This notebook follows a minibinder of 87 residues designed against a NIPSNAP domain-containing protein from Chloroflexota; the target chain used here may be one domain of it. Every structure and every outcome below was computed, and nothing was measured, so whether any of these designs really binds is unknown.

Target sequence: MAILQRRIFYGKVGKGAELIEHVRRMDAIMTDHGVVNSMKVLSDFNSGRTDRTDRIVVEFRYDSLSDMESVETQMLTEPGSQKDFDEFVAGLGELIHHSEVEHWRLHS

Starting design: SPPEEDLSPDELLELRFERTKRRVMVLFKRLVLNEGRLTGDDYKEISEEMHEFLDEMEPGDDPEETVAEAREEVERLRERIRERWRQ

The predicted pose of the binder on its target:
């Protein structure tokens, strides 16, 4: 069963652009360490919703739960990626109010 | 890296220590990846608690006891985070 993972970042006021650049660095980090990923970075536009201005959604698609677990394990245990992950996490602390994570089954 | 049979006792101890540190880091980072809601301050606290735990580790520590202690620390941290969300 294919899975869509959404990581939703509620950016501090005015930090949306910086947050986009920050999460895009994670894509580069994963690629540099050979972690194949399907990362998409989304921001709301033209919805008439002002509460979404600095809200960023990062999506990952996995072919299965075990595929997701394998990719996450690789990311966490690869020596170079651990340091880059630490820096990524520290940066998030400066940019967001909070984050949420969601896991969706794809029924198509 | 050289085969383990070619390592001295001190080198084997250091290899064990590095492996244990990686196991500890994985536990804290899984909290970051899997907790349903985290504030910016939560991200900072998790990182700080992990580094404090790692800084207190010594090569002579028993790996399984150390990992068990790290699990307990992560669980306490998870409960503090969830309690704050209830406020």
């Amino acid at each position: 069963m294919a899975i869509l993972q959404r990581r939703i970042f509620y950016g501090k006021v005015g930090k949306g652009a910086e947050l986009i650049e920050h999460v895009r660095r994670m894509d580069a980090i994963m690629t540099d360490h050979g972690v194949v990923n399907s990362m998409k970075v989304l921001s709301d536009f033209n919805s008439g919703r002002t509460d979404r201005t600095d809200r960023i959604v990062v999506e990952f698609r996995y072919d299965s739960l075990s595929d997701m677990e394998s990719v996450e394990t690789q990311m966490l245990t690869e020596p170079g990626s651990q340091k880059d992950f630490d820096e990524f996490v520290a940066g998030l602390g400066e940019l967001i109010h909070h984050s949420e994570v969601e896991h969706w089954r794809l029924h198509s | 890296s050289p085969p383990e049979e070619d390592l001295s006792p001190d080198e084997l101890l250091e290899l064990r220590f590095e492996r244990t540190k990686r196991r500890v880091m994985v536990l804290f980072k899984r909290l970051v990846l899997n907790e349903g809601r985290l504030t910016g301050d939560d991200y900072k606290e998790i990182s700080e608690e992990m580094h404090e735990f790692l800084d207190e580790m010594e090569p002579g520590d028993d790996p399984e006891e150390t990992v068990a202690e790290a699990r307990e620390e992560v669980e306490r941290l998870r409960e503090r985070i969830r309690e704050r969300w209830r406020q």

The starting design met the target mainly through its first helix, a short strand and its second helix. On helix 1, the binder's Leu33 lay against the target's Glu72, Leu76 and Phe85, and Val26 also touched Leu76. Lys29 reached the target's Asp86 through a salt bridge. The binder's strand ran along the target's edge strand, with main-chain hydrogen bonds from Gly36, Leu38 and Gly40 to the target's Val101, Ser99 and His97. On helix 2, Tyr43 sat among the target's Val89, Leu92, Ile96 and Ser99, while Lys44 paired with Glu94. Helix 3 contributed a single contact, Trp85 on the target's His98.

The first trial made one mutation on helix 1, L33E, and it was predicted to destabilize the complex. Leu33 had rested on the target's Glu72, Leu76 and Phe85. Glu33 kept the main-chain hydrogen bond to the target's Arg7 and added a salt bridge with it, but gave up the greasy contacts and brought its negative charge close to Glu72. Repulsion there, plus a charge placed in a greasy spot, probably outweighed the new salt bridge. The starting design remained the best design so far.

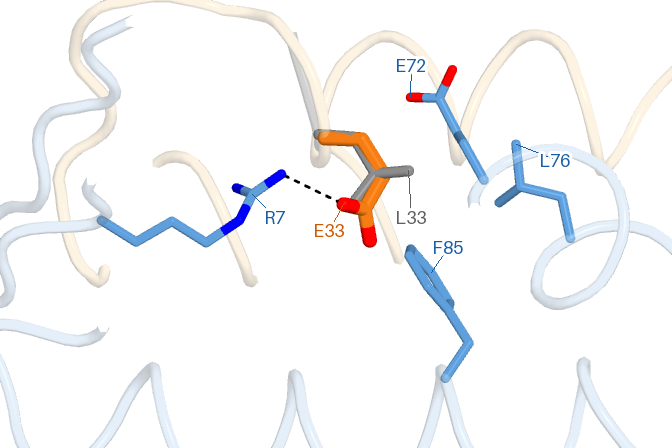
Close-up of L33E, with the old side chain in gray, the new one in orange and the target's Arg7, Glu72, Leu76 and Phe85 in blue. Here and below, any dashes link polar atoms that lie close in one sampled model; the description keeps to bonds found in a majority of the models.

The next trial joined three mutations, V26S on helix 1, E35D in the following loop and R37N at the start of the strand. Together they were predicted to destabilize the complex, and none was kept. Val26 had covered the target's Leu76; Ser26 replaced that contact with hydrogen bonds to the main chain of Leu76 and to Gln82. Residues 35 and 37 only grazed the target before and after. Swapping a greasy side chain for a small polar one beside Leu76 may have cost something, but the trial could not separate the three.

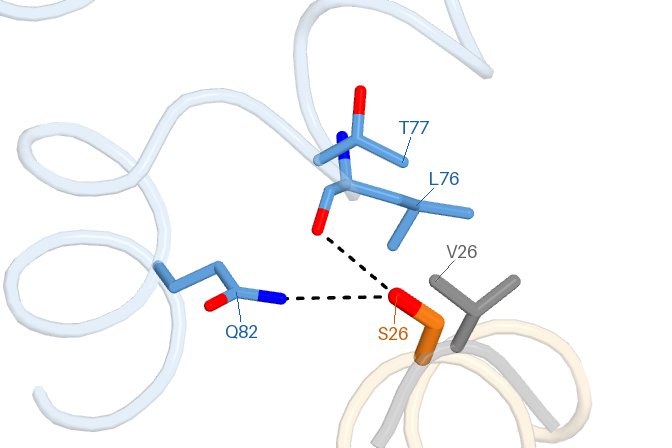
Close-up of V26S, with the target's Leu76, Thr77 and Gln82.

G40H, at the start of helix 2, was tried alone against the same starting design. It was predicted to destabilize the complex. The main-chain pairing with the target's His97 survived, and the new imidazole settled on Gly93. In exchange, the binder's Tyr43 lost its contact with the target's Leu92, and Lys44 lost its contact with Gly93. The likely problem was size: a bulky side chain where there had been none seems to have crowded its neighbors. Gly40 was retained.

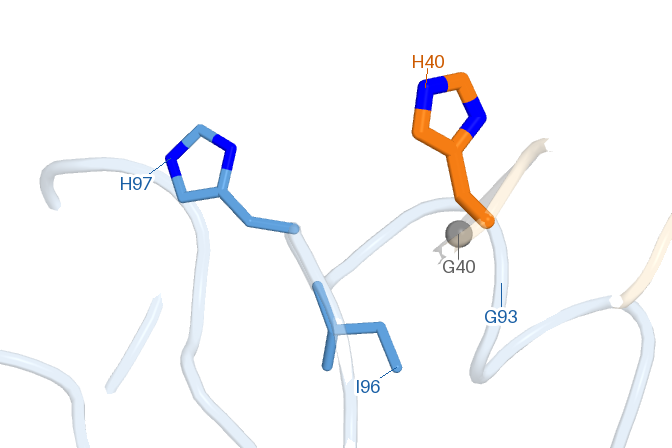
Close-up of G40H, with the target's Gly93, Ile96 and His97.

In the loop after helix 1, the trial of E35Q left the predicted stability of the complex about where it was. Glu35 had only skimmed the target's Val101, and Gln35 did the same. Removing a negative charge probably mattered little because the side chain had so little to do with the target. The best design so far was still the starting one, with Glu35 in place.

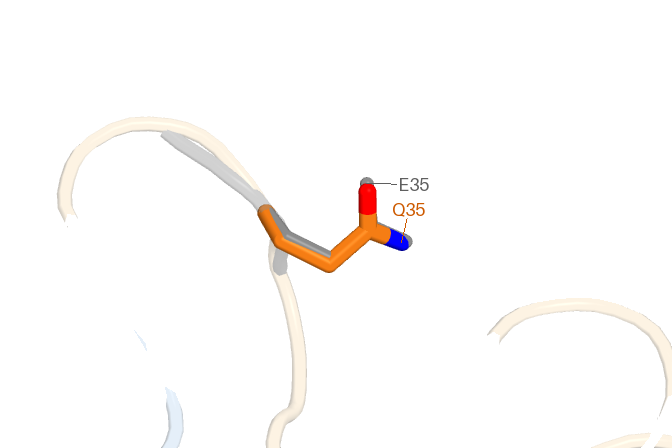
Close-up of E35Q, where no target residue is close enough to be drawn.

One loop position further on, the trial was G36P, and this mutation was predicted to stabilize the complex. Gly36 had shared a main-chain hydrogen bond with the target's Val101, and Pro36 kept it. Elsewhere, the binder's Lys29 now lay against the target's Asp86, and His51 formed a hydrogen bond to the same residue. Proline is stiffer than glycine and may have steadied the loop, although the contacts do not prove it. G36P was carried forward into the best design so far.

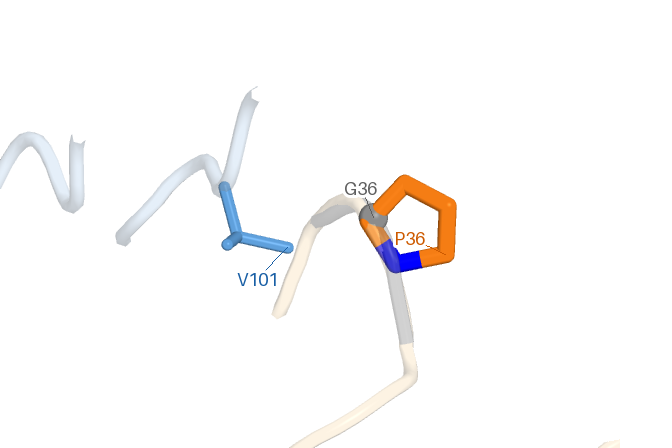
Close-up of G36P, with the target's Val101.

On the binder's strand, T39I was then tried on the Pro36 design. The mutation was predicted to destabilize the complex. Thr39 had rested against the target's His98, whereas Ile39 made only glancing contact with His97 and His98. A larger, wholly greasy side chain seems to have suited this spot less well than a small one carrying a hydroxyl. Thr39 stayed.

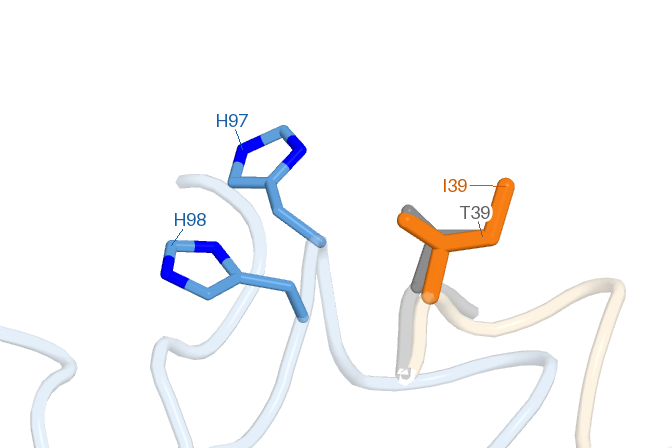
Close-up of T39I, with the target's His97 and His98.

Three mutations came together in the next trial: L33Y on helix 1, L38D on the strand and Y43I on helix 2. The set was predicted to destabilize the complex strongly. All three positions had been busy, with Leu33 among the target's Met75, Leu76 and Phe85, Leu38 paired through its main chain with Ser99, and Tyr43 touching Val89, Leu92, Ile96 and Ser99. The model could not place any of the replacements with confidence, so their contacts explain nothing and no single change can be blamed. The Pro36 design remained the best design so far.

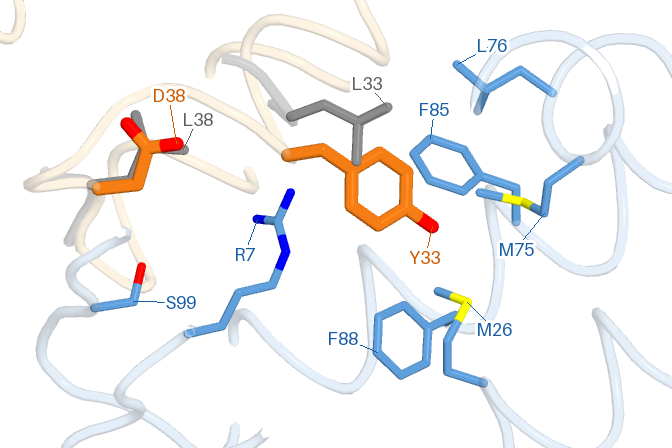
Close-up of L33Y and L38D, with the target's Arg7, Met26, Met75, Leu76, Phe85, Phe88 and Ser99.

Another trio followed, M25D on helix 1, L38N on the strand and W85Y on helix 3. It too was predicted to destabilize the complex by a large margin, and it was dropped. Asp25 only brushed the target's Gln82, which Met25 had covered, and Tyr85 no longer held on to His98 as Trp85 had. Asn38 kept its main-chain pairing with Ser99, but the binder's Gly40 lost its own with His97. Lys29 did regain a salt bridge with Asp86. Tyrosine's smaller ring may explain the loss at His98, but the overall result belongs to the group.

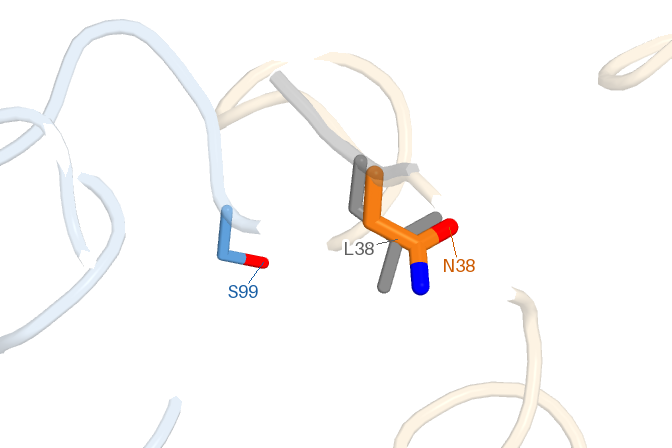
Close-up of L38N, with the target's Ser99.

Strand position 39 was revisited on the Pro36 design with T39D. No real change in the stability of the complex was predicted. Like Thr39, Asp39 rested on the target's His98. Some contacts shifted elsewhere: the binder's Arg37 gained His98 and Met50 gained Phe85, while Lys29 let go of Gln82 and Asp86. A polar side chain appears to be tolerated beside the histidines, even a charged one. The best design so far kept its threonine.

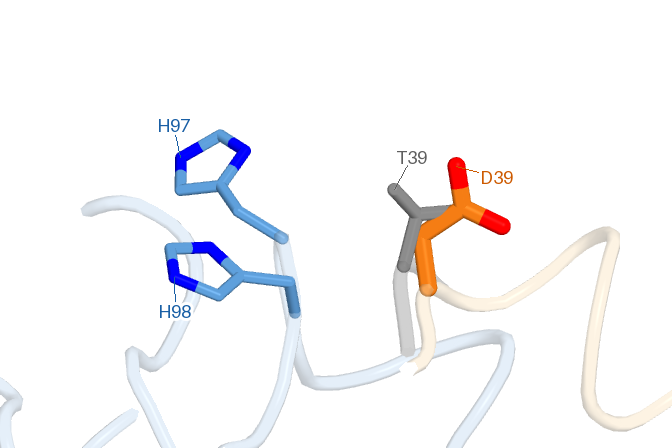
Close-up of T39D, with the target's His97 and His98.

L38S tested the middle of the strand on its own, and it was predicted to destabilize the complex. Ser38 kept the main-chain pairing with the target's Ser99 that Leu38 had made. The losses lay elsewhere, as Lys29 came off the target's Asp86, Leu33 off Met75 and Thr39 off His98. Leucine is larger and greasier than serine, and that bulk may have supported the binder's own packing, but the contacts do not settle the matter. Leu38 was retained.

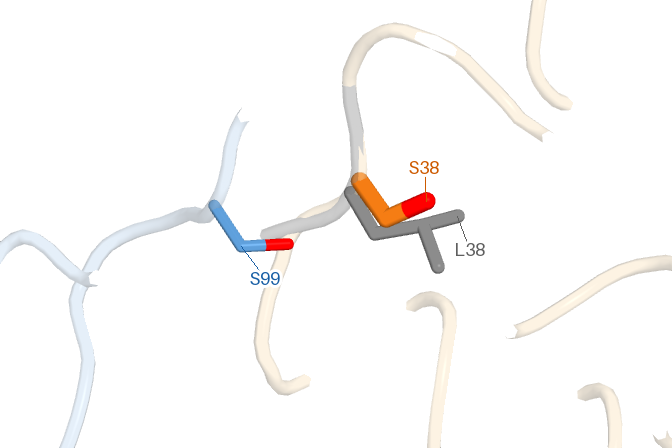
Close-up of L38S, with the target's Ser99.

Back on helix 1, L33F was predicted to stabilize the complex. Phe33 kept the main-chain hydrogen bond to the target's Arg7 and the contacts with Met75, Leu76 and Phe85, while leaving Glu72. The gain came despite lost contacts nearby, including those from Lys29 to Gln82 and Asp86. A larger aromatic side chain probably filled this greasy patch better than leucine. L33F joined G36P in the best design so far.

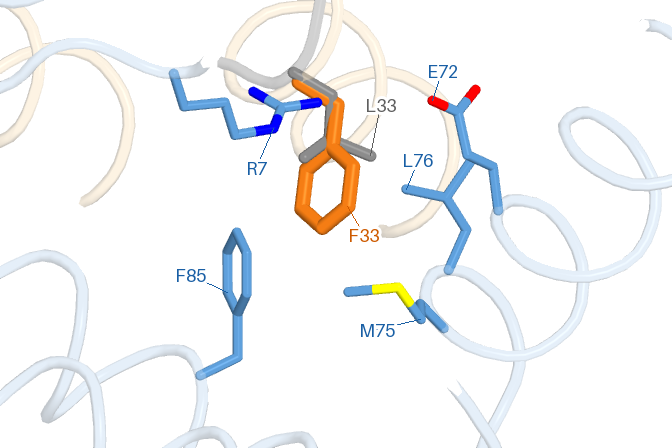
Close-up of L33F, with the target's Arg7, Glu72, Met75, Leu76 and Phe85.

The following trial combined M25F on helix 1, T39S on the strand and S47R on helix 2. As a set, they were predicted to stabilize the complex. Phe25 covered the target's Phe85 as well as Gln82, and Ser39 grazed the two histidines just as Thr39 had by then. Ser47 had barely met Val89, but Arg47 lay across Asp86, Val89 and Ala90 and formed a salt bridge with Asp86. That pairing of opposite charges is a plausible source of the gain, though the trial did not isolate it. All three were carried forward.

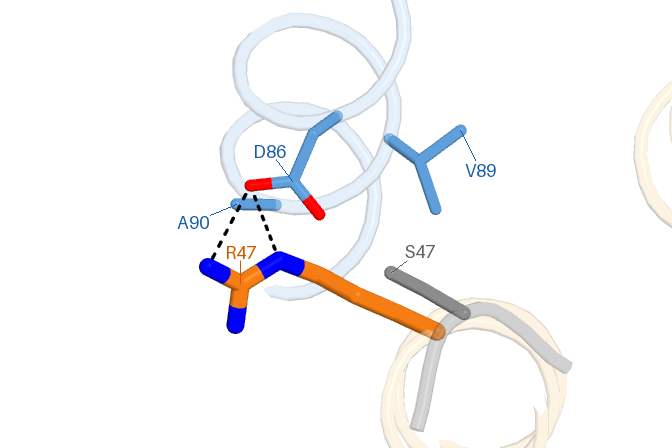
Close-up of S47R, with the target's Asp86, Val89 and Ala90.

On that updated design, R22T and K29L on helix 1 were tried together with E52A on helix 2. The trio was predicted to stabilize the complex. Thr22 touched the target's Gln82, which Arg22 had not. Lys29 had bonded to the main chain of Met75 and rested on Leu76 and Phe85; Leu29 gave up the hydrogen bond, kept both greasy contacts and added Gln82. Residue 52 met nothing on the target in either form. A greasy side chain probably suits Leu76 and Phe85 better than a charged one, but credit must be shared. All three joined the best design so far.

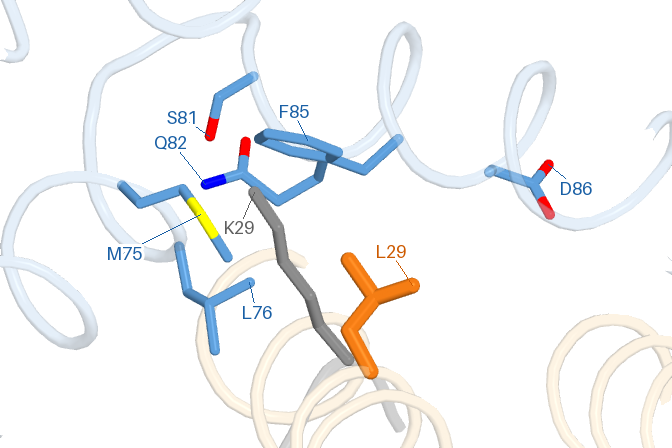
Close-up of K29L, with the target's Met75, Leu76, Ser81, Gln82, Phe85 and Asp86.

The next trio was F25L on helix 1, L38D on the strand and Y43H on helix 2. It was predicted to destabilize the complex strongly, so the best design so far was unchanged. Tyr43 had touched the target's Val89, Leu92, Gly93, Ile96 and Ser99, with a hydrogen bond to Ser99; His43 held only Val89. Asp38 added a hydrogen bond to Ser99, yet Gly40 lost its pairing with His97. Leu25 kept Gln82 but not Asp86. Histidine, smaller than tyrosine, probably left much of its site empty, though the other two changes may have contributed.

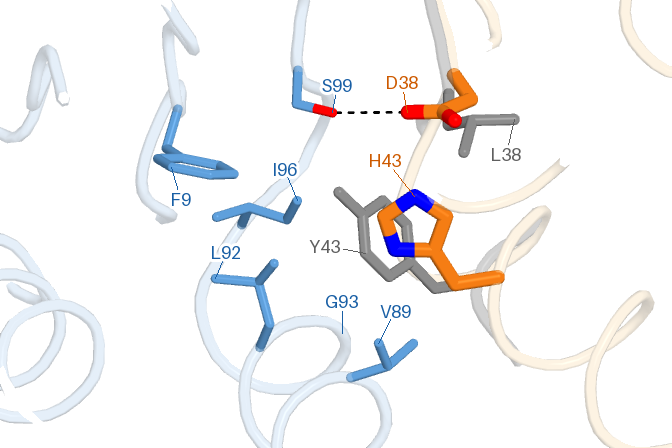
Close-up of Y43H and L38D, with the target's Phe9, Val89, Leu92, Gly93, Ile96 and Ser99.

V26I and L29N on helix 1 were then combined with R47N on helix 2, and the set was predicted to destabilize the complex. Ile26 still covered the target's Leu76. Asn29 stayed on Leu76 and Phe85 but lost Gln82. Asn47 kept a hydrogen bond to Asp86, without the salt bridge or the contacts with Val89 and Ala90. Nearby, Phe33 lost Arg7, Met26 and Phe88. Neutral asparagine cannot replace arginine's charge, which may be part of the cost. None of the three was kept.

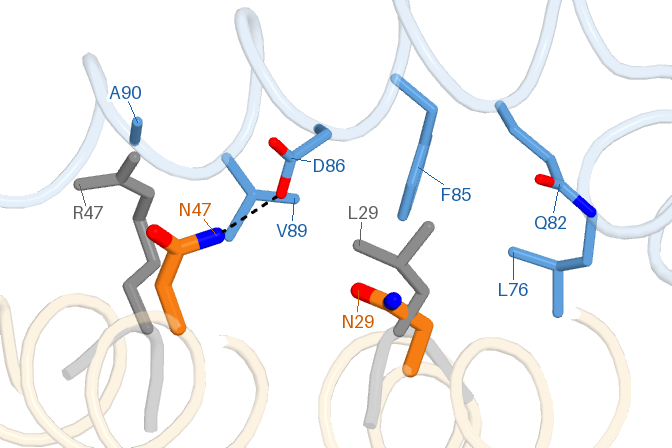
Close-up of L29N and R47N, with the target's Leu76, Gln82, Phe85, Asp86, Val89 and Ala90.

Helix 1 alone was changed in the trial of F25R, R30L and F33L. These mutations were jointly predicted to destabilize the complex. Arg25 bonded to the target's Gln82 but lost Asp86, and Leu30 stayed on Leu76 as Arg30 had. Leu33 kept Met75, Leu76 and Phe85 and regained Glu72, but lost Arg7's side chain, Met26, Phe88 and Val89. Leucine's smaller size probably explains that narrower reach, in line with the earlier gain from L33F. The best design so far kept Phe25, Arg30 and Phe33.

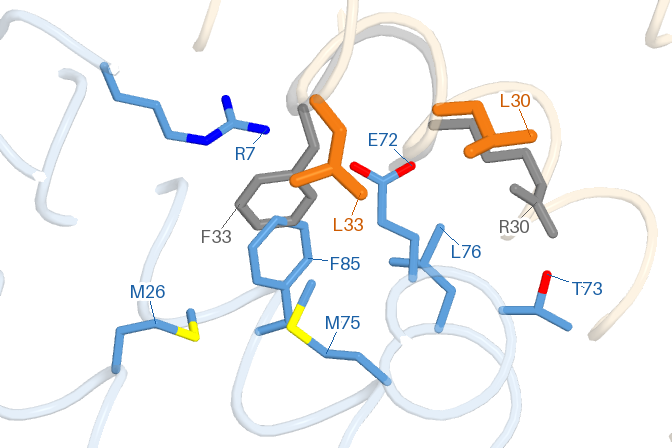
Close-up of F33L and R30L, with the target's Arg7, Met26, Glu72, Thr73, Met75, Leu76 and Phe85.

R30K, tried alone on helix 1, was predicted to leave the stability of the complex essentially unchanged. Arg30 had rested on the target's Leu76, while Lys30 lay against Glu72 instead. Both side chains are long and positively charged, which probably made the exchange an even one. Arg30 remained in the best design so far.

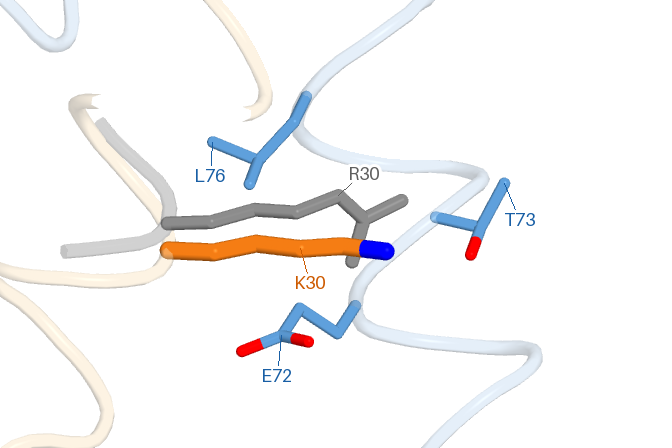
Close-up of R30K, with the target's Glu72, Thr73 and Leu76.

F33N and N34H on helix 1 were tried with R47M on helix 2, and the combination was predicted to destabilize the complex. Asn33 kept the main-chain bond to the target's Arg7 and gained a hydrogen bond to Glu72, but lost all of Phe33's greasy contacts. His34 also bonded to Glu72. Met47 still touched Asp86 and Val89, without the salt bridge. A small polar side chain was probably a poor substitute for phenylalanine in this greasy patch, although the three effects cannot be separated. None was carried forward.

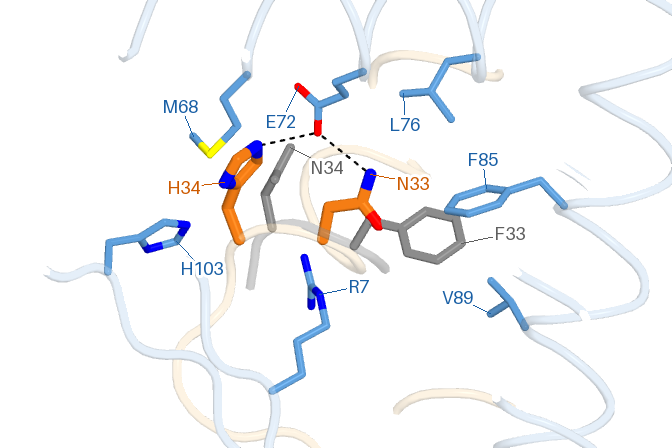
Close-up of F33N and N34H, with the target's Arg7, Met68, Glu72, Leu76, Phe85, Val89 and His103.

The best design overall was therefore the one carrying R22T, M25F, K29L, L33F, G36P, T39S, S47R and E52A. Its complex was predicted to be far more stable than that of the starting design, and its interface was modelled with confidence.

Final design: SPPEEDLSPDELLELRFERTKTRVFVLFLRLVFNEPRLSGDDYKEIREEMHAFLDEMEPGDDPEETVAEAREEVERLRERIRERWRQ

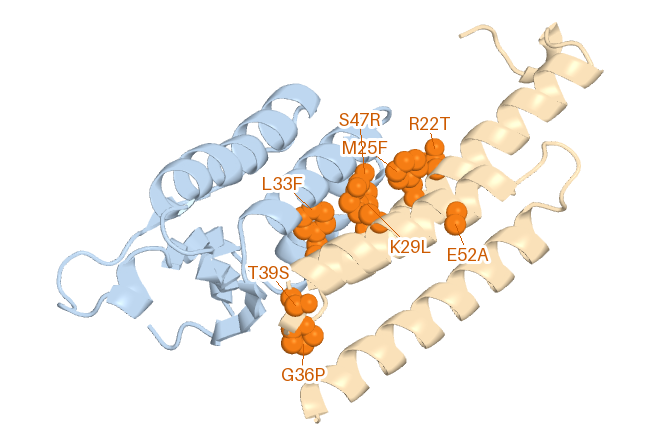
The whole final complex, with the target in pale blue, the binder in pale orange and the side chains that differ from the start as orange spheres.

Taken together, the predictions favored a binder that offers this target a greasy, partly aromatic first helix. Position 33 was the clearest case: it faced the target's Met75, Leu76 and Phe85, and phenylalanine was favored over leucine, while glutamate did worse and asparagine fell within a losing group. Positions 25, 26 and 29 appear to want greasy side chains too, though the evidence there came from grouped mutations. Position 30 accepted either arginine or lysine.

Along the target's edge strand, the predictions favored keeping the main-chain pairing, with proline at 36, leucine at 38 and glycine at 40. Serine at 38 did worse alone, and asparagine and aspartate appeared only in groups that did much worse, even where the pairing survived. Position 39 seems to want a small or polar side chain beside the target's histidines, not isoleucine.

On helix 2, tyrosine at 43 filled the site around the target's Val89, Leu92, Ile96 and Ser99, and both groups that replaced it fared much worse. Arginine at 47 suited the acidic Asp86, again on grouped evidence, and Lys44 paired with Glu94 but was never varied. The things to avoid are negative charge near the target's Glu72, bulk at position 40, and small polar side chains where the first helix meets Leu76 and Phe85.